# A helical minibinder for a Roadblock-related dynein light chain

The binder covers a patch where a helix of the target, a Roadblock-related dynein light chain from Hexamitinae, lies beside a sheet of strands. Helix and sheet together offer a largely hydrophobic surface with charged and polar residues around its rim. The binder, 66 residues long, lays two helices across it. All structures and binding outcomes here are predicted, and none is measured.

Target: MISIIWIPRQNRMAEVDNYLRTISQCKGVEGIIILSADGFPIRSSLDEELTVLYSQTFSQLARKAHAMVQNLDPQDDVRLIRYRTKKHEILLAVDDQFIMITVQVPQIE

Starting binder: NEEKEEAIKALRKFIEFLEEFLEEIEEEEEENEEESEEEKERERKFIEKLKQPLLQYLQMIAKQNQ

Predicted starting complex, target first:
């Protein structure tokens, strides 16, 4: 068995990018962005312009939501924000090291 | 609808891939006791932390699909 310890890991991270792209190609899903806790994009299925715009906008939202939750209960943290606009439904999954943004088309209900 | 079903399938495959990736990292840890332990730990944490929001996203889409 050829050792794939180093090469497969680099390929595995490239596969992460491919999976993100595949999900974004599903109808109703427009994109997925993974940010560092500081709000810098690490991985994105969107073009650079949209990635920067969503990253800056929603990292600020996540920081404010975190502060709001901390003010209500210092033992609590924000984990998930569902944000619905006229054109999109945006999911922010918040973690201590990463923020994931999912951009999708809202359901008509 | 069919569109949400397609996204659900893609998410499940992605989550399965991440779980396999985690298993692979743990197996390499057994055989490779090198200075890459920090890199392996960072990679492991990244994969584990990525899986959680994907599961939440999957659950949200599946519940909306009545």
């Amino acid at each position: 068995m050829i050792s794939i310890i180093w090469i497969p890991r680099q390929n595995r991270m490239a596969e992460v990018d491919n999976y993100l792209r595949t999900i974004s190609q599903c109808k109703g899903v427009e994109g997925i962005i993974i940010l560092s806790a500081d709000g810098f994009p690490i991985r994105s299925s969107l073009d650079e312009e949209l990635t920067v715009l969503y990253s800056q906008t929603f990292s600020q939202l996540a920081r404010k939501a975190h502060a709001m939750v901390q003010n209500l209960d210092p033992q609590d943290d924000v984990r998930l924000i569902r944000y619905r606009t006229k054109k999109h439904e945006i999911l922010l999954a918040v973690d201590d090291q990463f923020i994931m943004i999912t951009v999708q088309v809202p359901q008509i209900e | 609808n069919e569109e949400k079903e397609e996204a659900i399938k893609a998410l499940r495959k992605f989550i399965e891939f991440l779980e396999e990736f985690l298993e692979e990292i743990e197996e390499e840890e057994e055989e490779n006791e090198e200075e890459s332990e920090e890199e392996k730990e960072r990679e492991r944490k990244f994969i584990e932390k990525l899986k959680q929001p994907l599961l939440q996203y999957l659950q949200m889409i599946a519940k909306q699909n009545q």

Each mutant is made from the baseline, meaning the best design so far, and is compared with it.

## A to L at position 7

Changing A to L at position 7, in the binder's first helix, is computed to be favorable. The alanine touches only target C26, while leucine also reaches V29, probably filling nonpolar space that a methyl group leaves open. Binder M60 also picks up target L80. This mutant becomes the baseline.

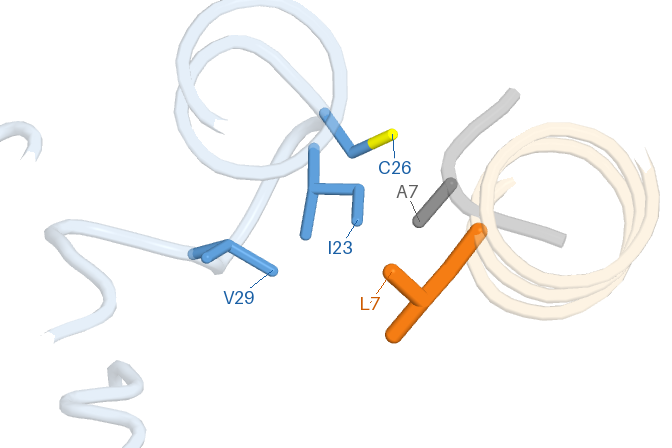
A to L at position 7 near target I23, C26 and V29, with the old side chain gray, the new one orange and target residues blue. Each close-up shows one of several predicted models, with close polar atoms joined by dashes; the text goes by what most predictions agree on, which may be fewer bonds.

## Q to N at position 56

Q to N at position 56, in the second helix, leaves predicted binding about the same. Glutamine rests against target A93, whereas the shorter asparagine only grazes R79. The A93 contact seems to matter little, and the baseline keeps Q56.

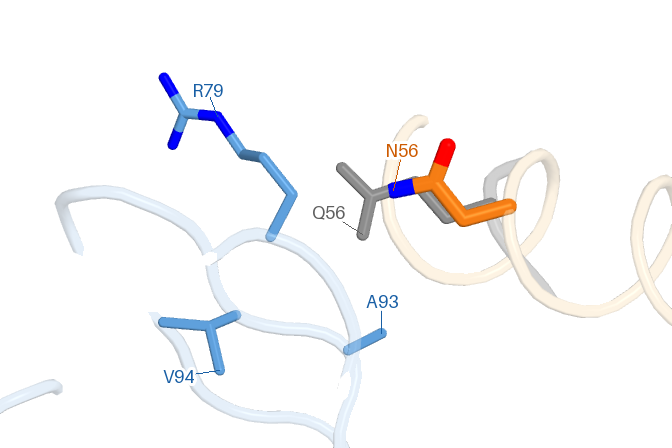
Q to N at position 56, with target R79, A93 and V94.

## I to Y at position 47

With I to Y at position 47, the design is more likely to bind, by the model. Isoleucine has no consistent contact from this spot in the second helix, but tyrosine extends to target P8, plausibly adding buried surface with its ring. Binder E28 gains a salt bridge with target R12, and binder F17 leaves target V16. Y47 is carried forward.

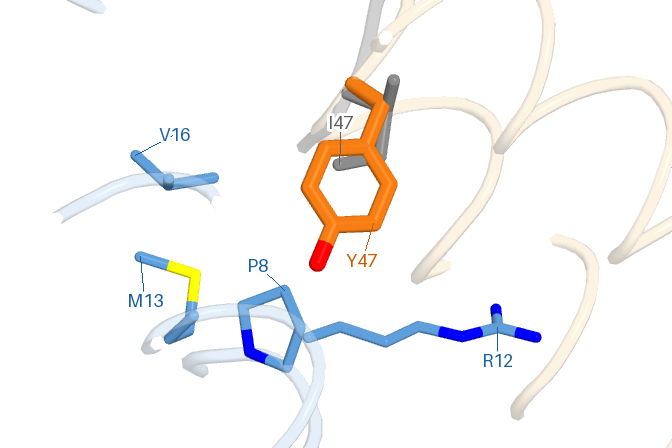
I to Y at position 47, with target P8, R12, M13 and V16.

## Y to W at position 57

Y to W at position 57, in the second helix, is computed to be a favorable change. Both rings contact target L91 and T102 and hydrogen bond to Q104. Tryptophan gives up target M100 but reaches I23 and V29, so the larger ring may help by spanning from sheet to helix while keeping a hydrogen bond donor. W57 joins the baseline.

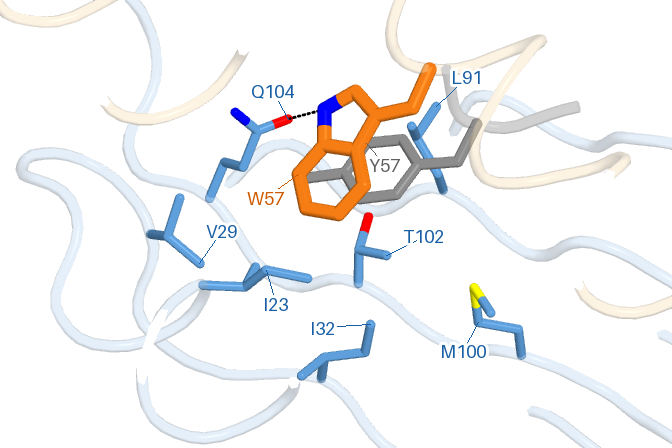
Y to W at position 57, with target I23, V29, I32, L91, M100, T102 and Q104.

## K to L at position 4

The model sees no real difference from K to L at position 4. Either side chain, near the start of the first helix, only brushes target Q107, so leucine apparently finds little to bury itself against. The baseline stands.

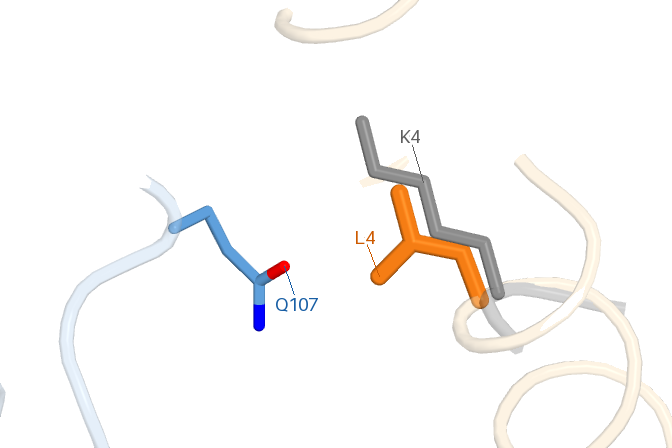
K to L at position 4, with target Q107.

## N to S at position 1

N to S at position 1 is computed to be neutral. Neither residue makes a lasting target contact from the binder's N-terminal loop. A new contact between binder Q56 and target L80 brings no evident benefit, and the mutant is set aside.

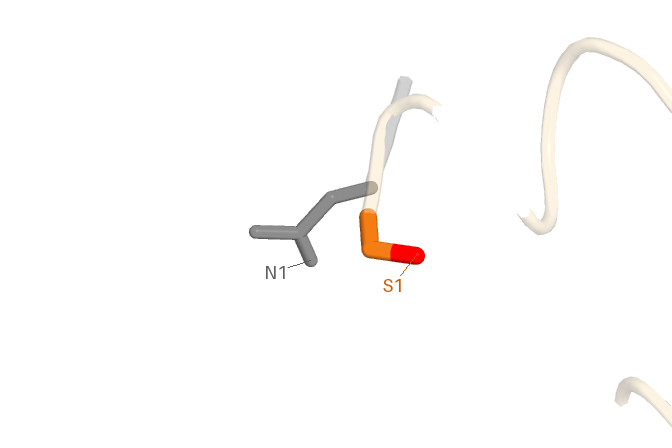
N to S at position 1, with no target residue near enough to draw.

## L to S at position 11

L to S at position 11 makes the design far less likely to bind, by the model. Leucine in the first helix sits against target I23, which serine hardly reaches. A small polar group probably leaves a gap in the hydrophobic interface and may also weaken the helix. New salt bridges from binder E28 and E43 to target R9 do not make up for it, and L11 stays.

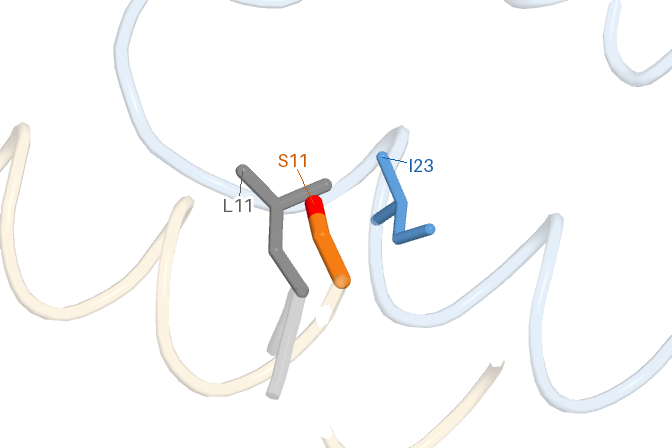
L to S at position 11, with target I23.

## N to S at position 1 and F to A at position 17

Together, N to S at position 1 and F to A at position 17 are computed to be favorable. Binder S1 just skims target E109. In the first helix, F17 contacts target E15 and Y19, and alanine keeps only Y19. Meanwhile, binder E24 trades an approach to the like-charged target E15 for a salt bridge with R12, binder F46 gains target I34, and binder Y47 gains target R12.

Since the serine alone is neutral on the same baseline, the alanine is the likelier cause, perhaps because removing the ring lets the helices settle more closely. Both changes are kept.

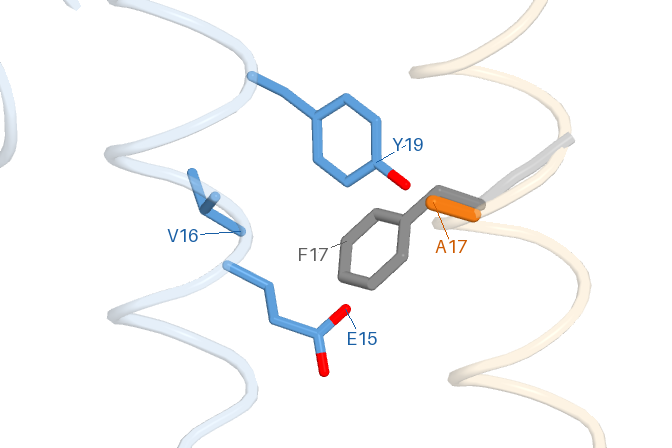
F to A at position 17, with target E15, V16 and Y19.

## E to D at position 3

After E to D at position 3, the design is about as likely to bind as before, by the model. Both acids lie against target K27 from the start of the first helix. Packing with target E109 gives way to a backbone-to-backbone hydrogen bond, apparently an even trade. E3 remains.

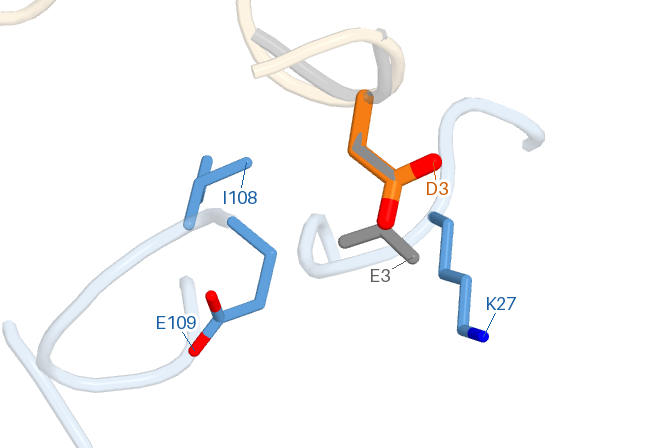
E to D at position 3, with target K27, I108 and E109.

## F to L at position 14

F to L at position 14 is computed to be strongly unfavorable. Both residues, midway along the first helix, touch target V16, Y19, L20 and I23, so the partners alone do not explain the drop. Leucine may fill this hydrophobic site less completely than the broad ring does. Binder E28 and E43 also lose their salt bridges to target R12. The baseline retains F14.

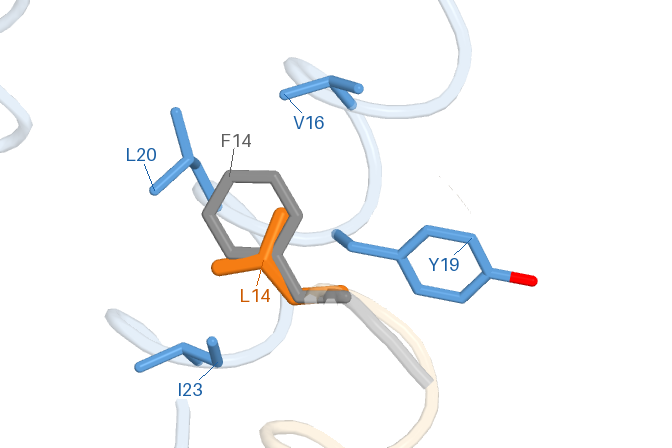
F to L at position 14, with target V16, Y19, L20 and I23.

## Q to M at position 56

Predicted binding is essentially unchanged by Q to M at position 56. Methionine makes fuller contact with target L80 than glutamine does, yet gains nothing. As with asparagine, this suggests a tolerant position at the edge of the interface. Q56 stays.

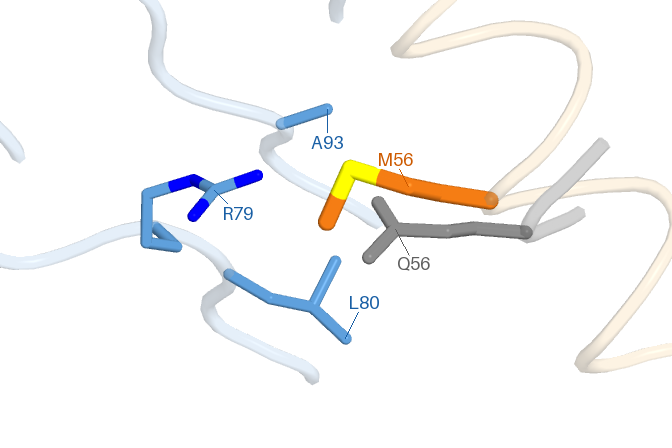
Q to M at position 56, with target R79, L80 and A93.

## E to Q at position 27

E to Q at position 27 comes out neutral in the model. Neither residue engages the target steadily from the far end of the first helix, so the charge seems dispensable. The baseline is unchanged.

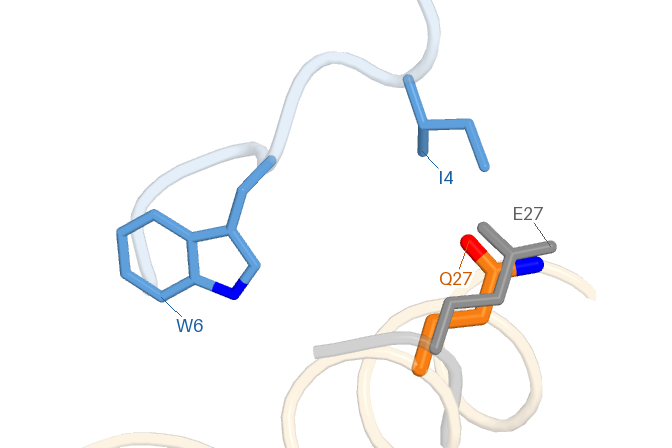
E to Q at position 27, with target I4 and W6.

## E to R at position 24 and L to F at position 54

The mutant with E to R at position 24 and L to F at position 54 is less likely to bind, by the model. In the first helix, the charge reversal swaps a salt bridge with target R12 for one with E15. In the second, phenylalanine keeps leucine's contact with target M100 and adds L20 and I23.

However, binder F46 loses target M13 and I34, and binder Y47 loses target R12. The ring may prop the second helix away, or the arginine may disturb the acidic group around R12, but the effects cannot be separated. Neither change is kept.

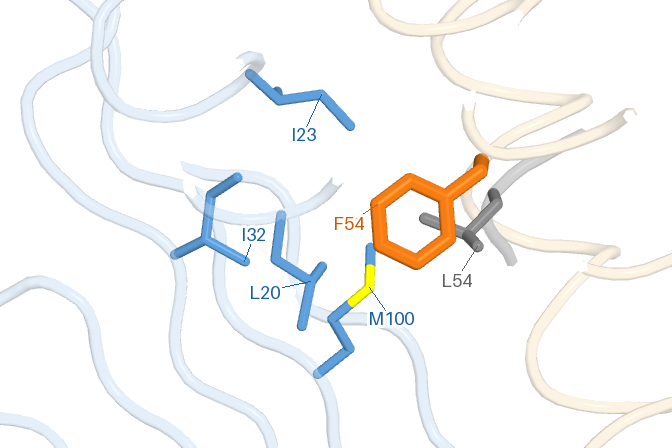
L to F at position 54, with target L20, I23, I32 and M100.

## K to W at position 13 and E to Q at position 28

Combining K to W at position 13 with E to Q at position 28, both in the first helix, is computed to be highly unfavorable. In the baseline, binder K13 grazes target Y19 and binder E28 forms a salt bridge with target R12. The model cannot place the mutant reliably, so its contacts are unknown. Added bulk, lost charge or both could be responsible, and the pair is dropped.

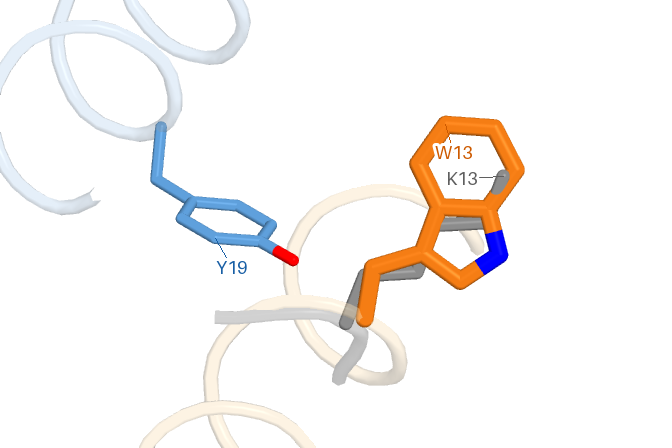
K to W at position 13 near target Y19, with the mutant overlaid on the baseline's pose.

## F to M at position 21 and I to T at position 25

F to M at position 21 with I to T at position 25 leaves the design less likely to bind, by the model. In the first helix, methionine keeps the ring's contacts with target R12 and E15, adding V16 and a backbone hydrogen bond to R12. Threonine hydrogen bonds to R12 where isoleucine lay against it.

Binder L11, F46 and Y47 lose target I23, I34 and M13, respectively. The new polar contacts may not repay this lost hydrophobic packing, though neither change can be singled out. The baseline holds.

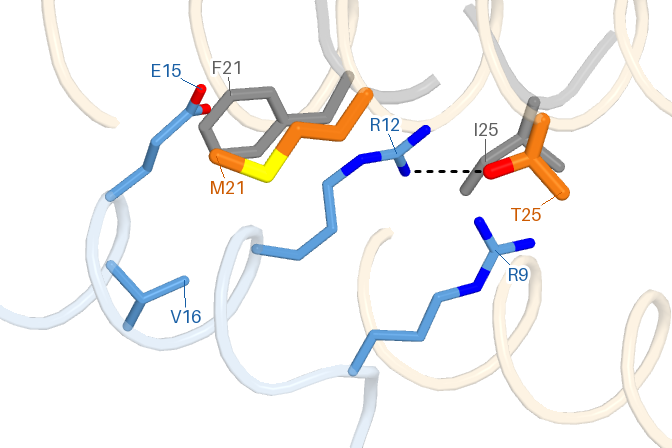
F to M at position 21 and I to T at position 25, with target R9, R12, E15 and V16.

## K to R at position 45

K to R at position 45, in the second helix, has no appreciable computed effect. Arginine keeps the positive charge but touches target Q97 more lightly than lysine. A new salt bridge between binder E39 and target R9 brings no net gain, so K45 stays.

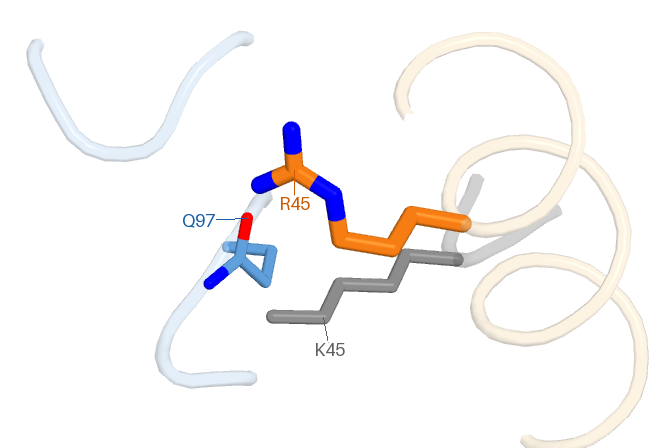
K to R at position 45, with target Q97.

## P to F at position 53

With P to F at position 53, the design is much less likely to bind, by the model. Proline in the second helix nestles against target A93, F98 and M100. Phenylalanine also touches V94, D95 and I99, but the binder shifts, with its L7 losing target C26 and its E43 losing the salt bridge to target R12. The ring is probably too large to sit this close to the sheet. P53 is retained.

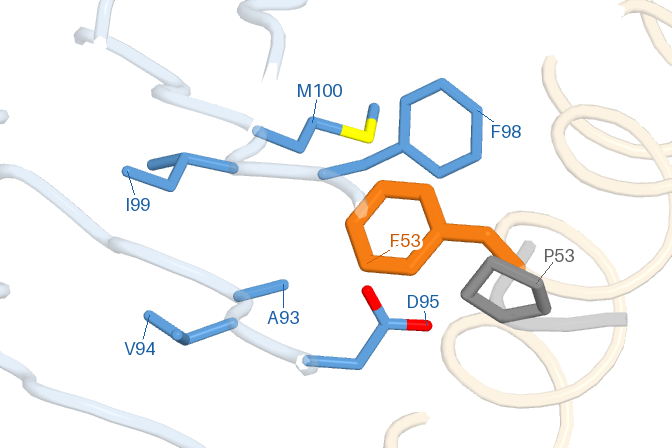
P to F at position 53, with target A93, V94, D95, F98, I99 and M100 and the old binder overlaid on the new pose.

## The resulting design

The best design carries S1, L7, A17, Y47 and W57. It is far more likely to bind than the starting design, by the model, and its interface is predicted with confidence.

Final binder: SEEKEELIKALRKFIEALEEFLEEIEEEEEENEEESEEEKERERKFYEKLKQPLLQWLQMIAKQNQ

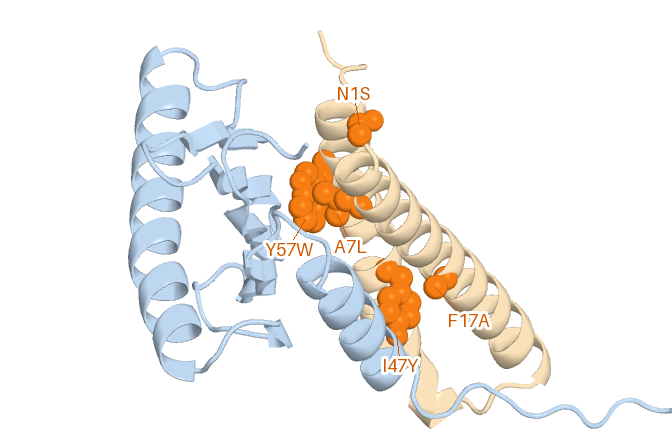
The final complex, with the target pale blue, the binder pale orange and side chains that differ from the start as orange spheres.

## What this target wants from a binder

The predictions favor well-fitted hydrophobic side chains along the target's helix and the adjoining loop: binder F14 among target V16, Y19, L20 and I23, binder L11 against I23, and binder L7 against C26 and V29. Binder W57 links that helix to the sheet and hydrogen bonds to target Q104. Binder Y47 suits the area around target R12 and M13, while binder F46, L50 and L54 continue the nonpolar cover over the sheet. Compact residues appear preferable at binder positions 17 and 53.

At the rim, the favored design surrounds target R12 with binder E24, E28 and E43 and pairs binder K49 with target D95, although no mutant isolates these salt bridges. Binder positions 1, 3, 4, 27, 45 and 56 tolerate the changes tried.

The predictions argue against a small polar residue at binder position 11, trading the ring at 14 for leucine, and a bulky ring at 53. Added contacts tend not to help when the existing hydrophobic packing is lost in exchange.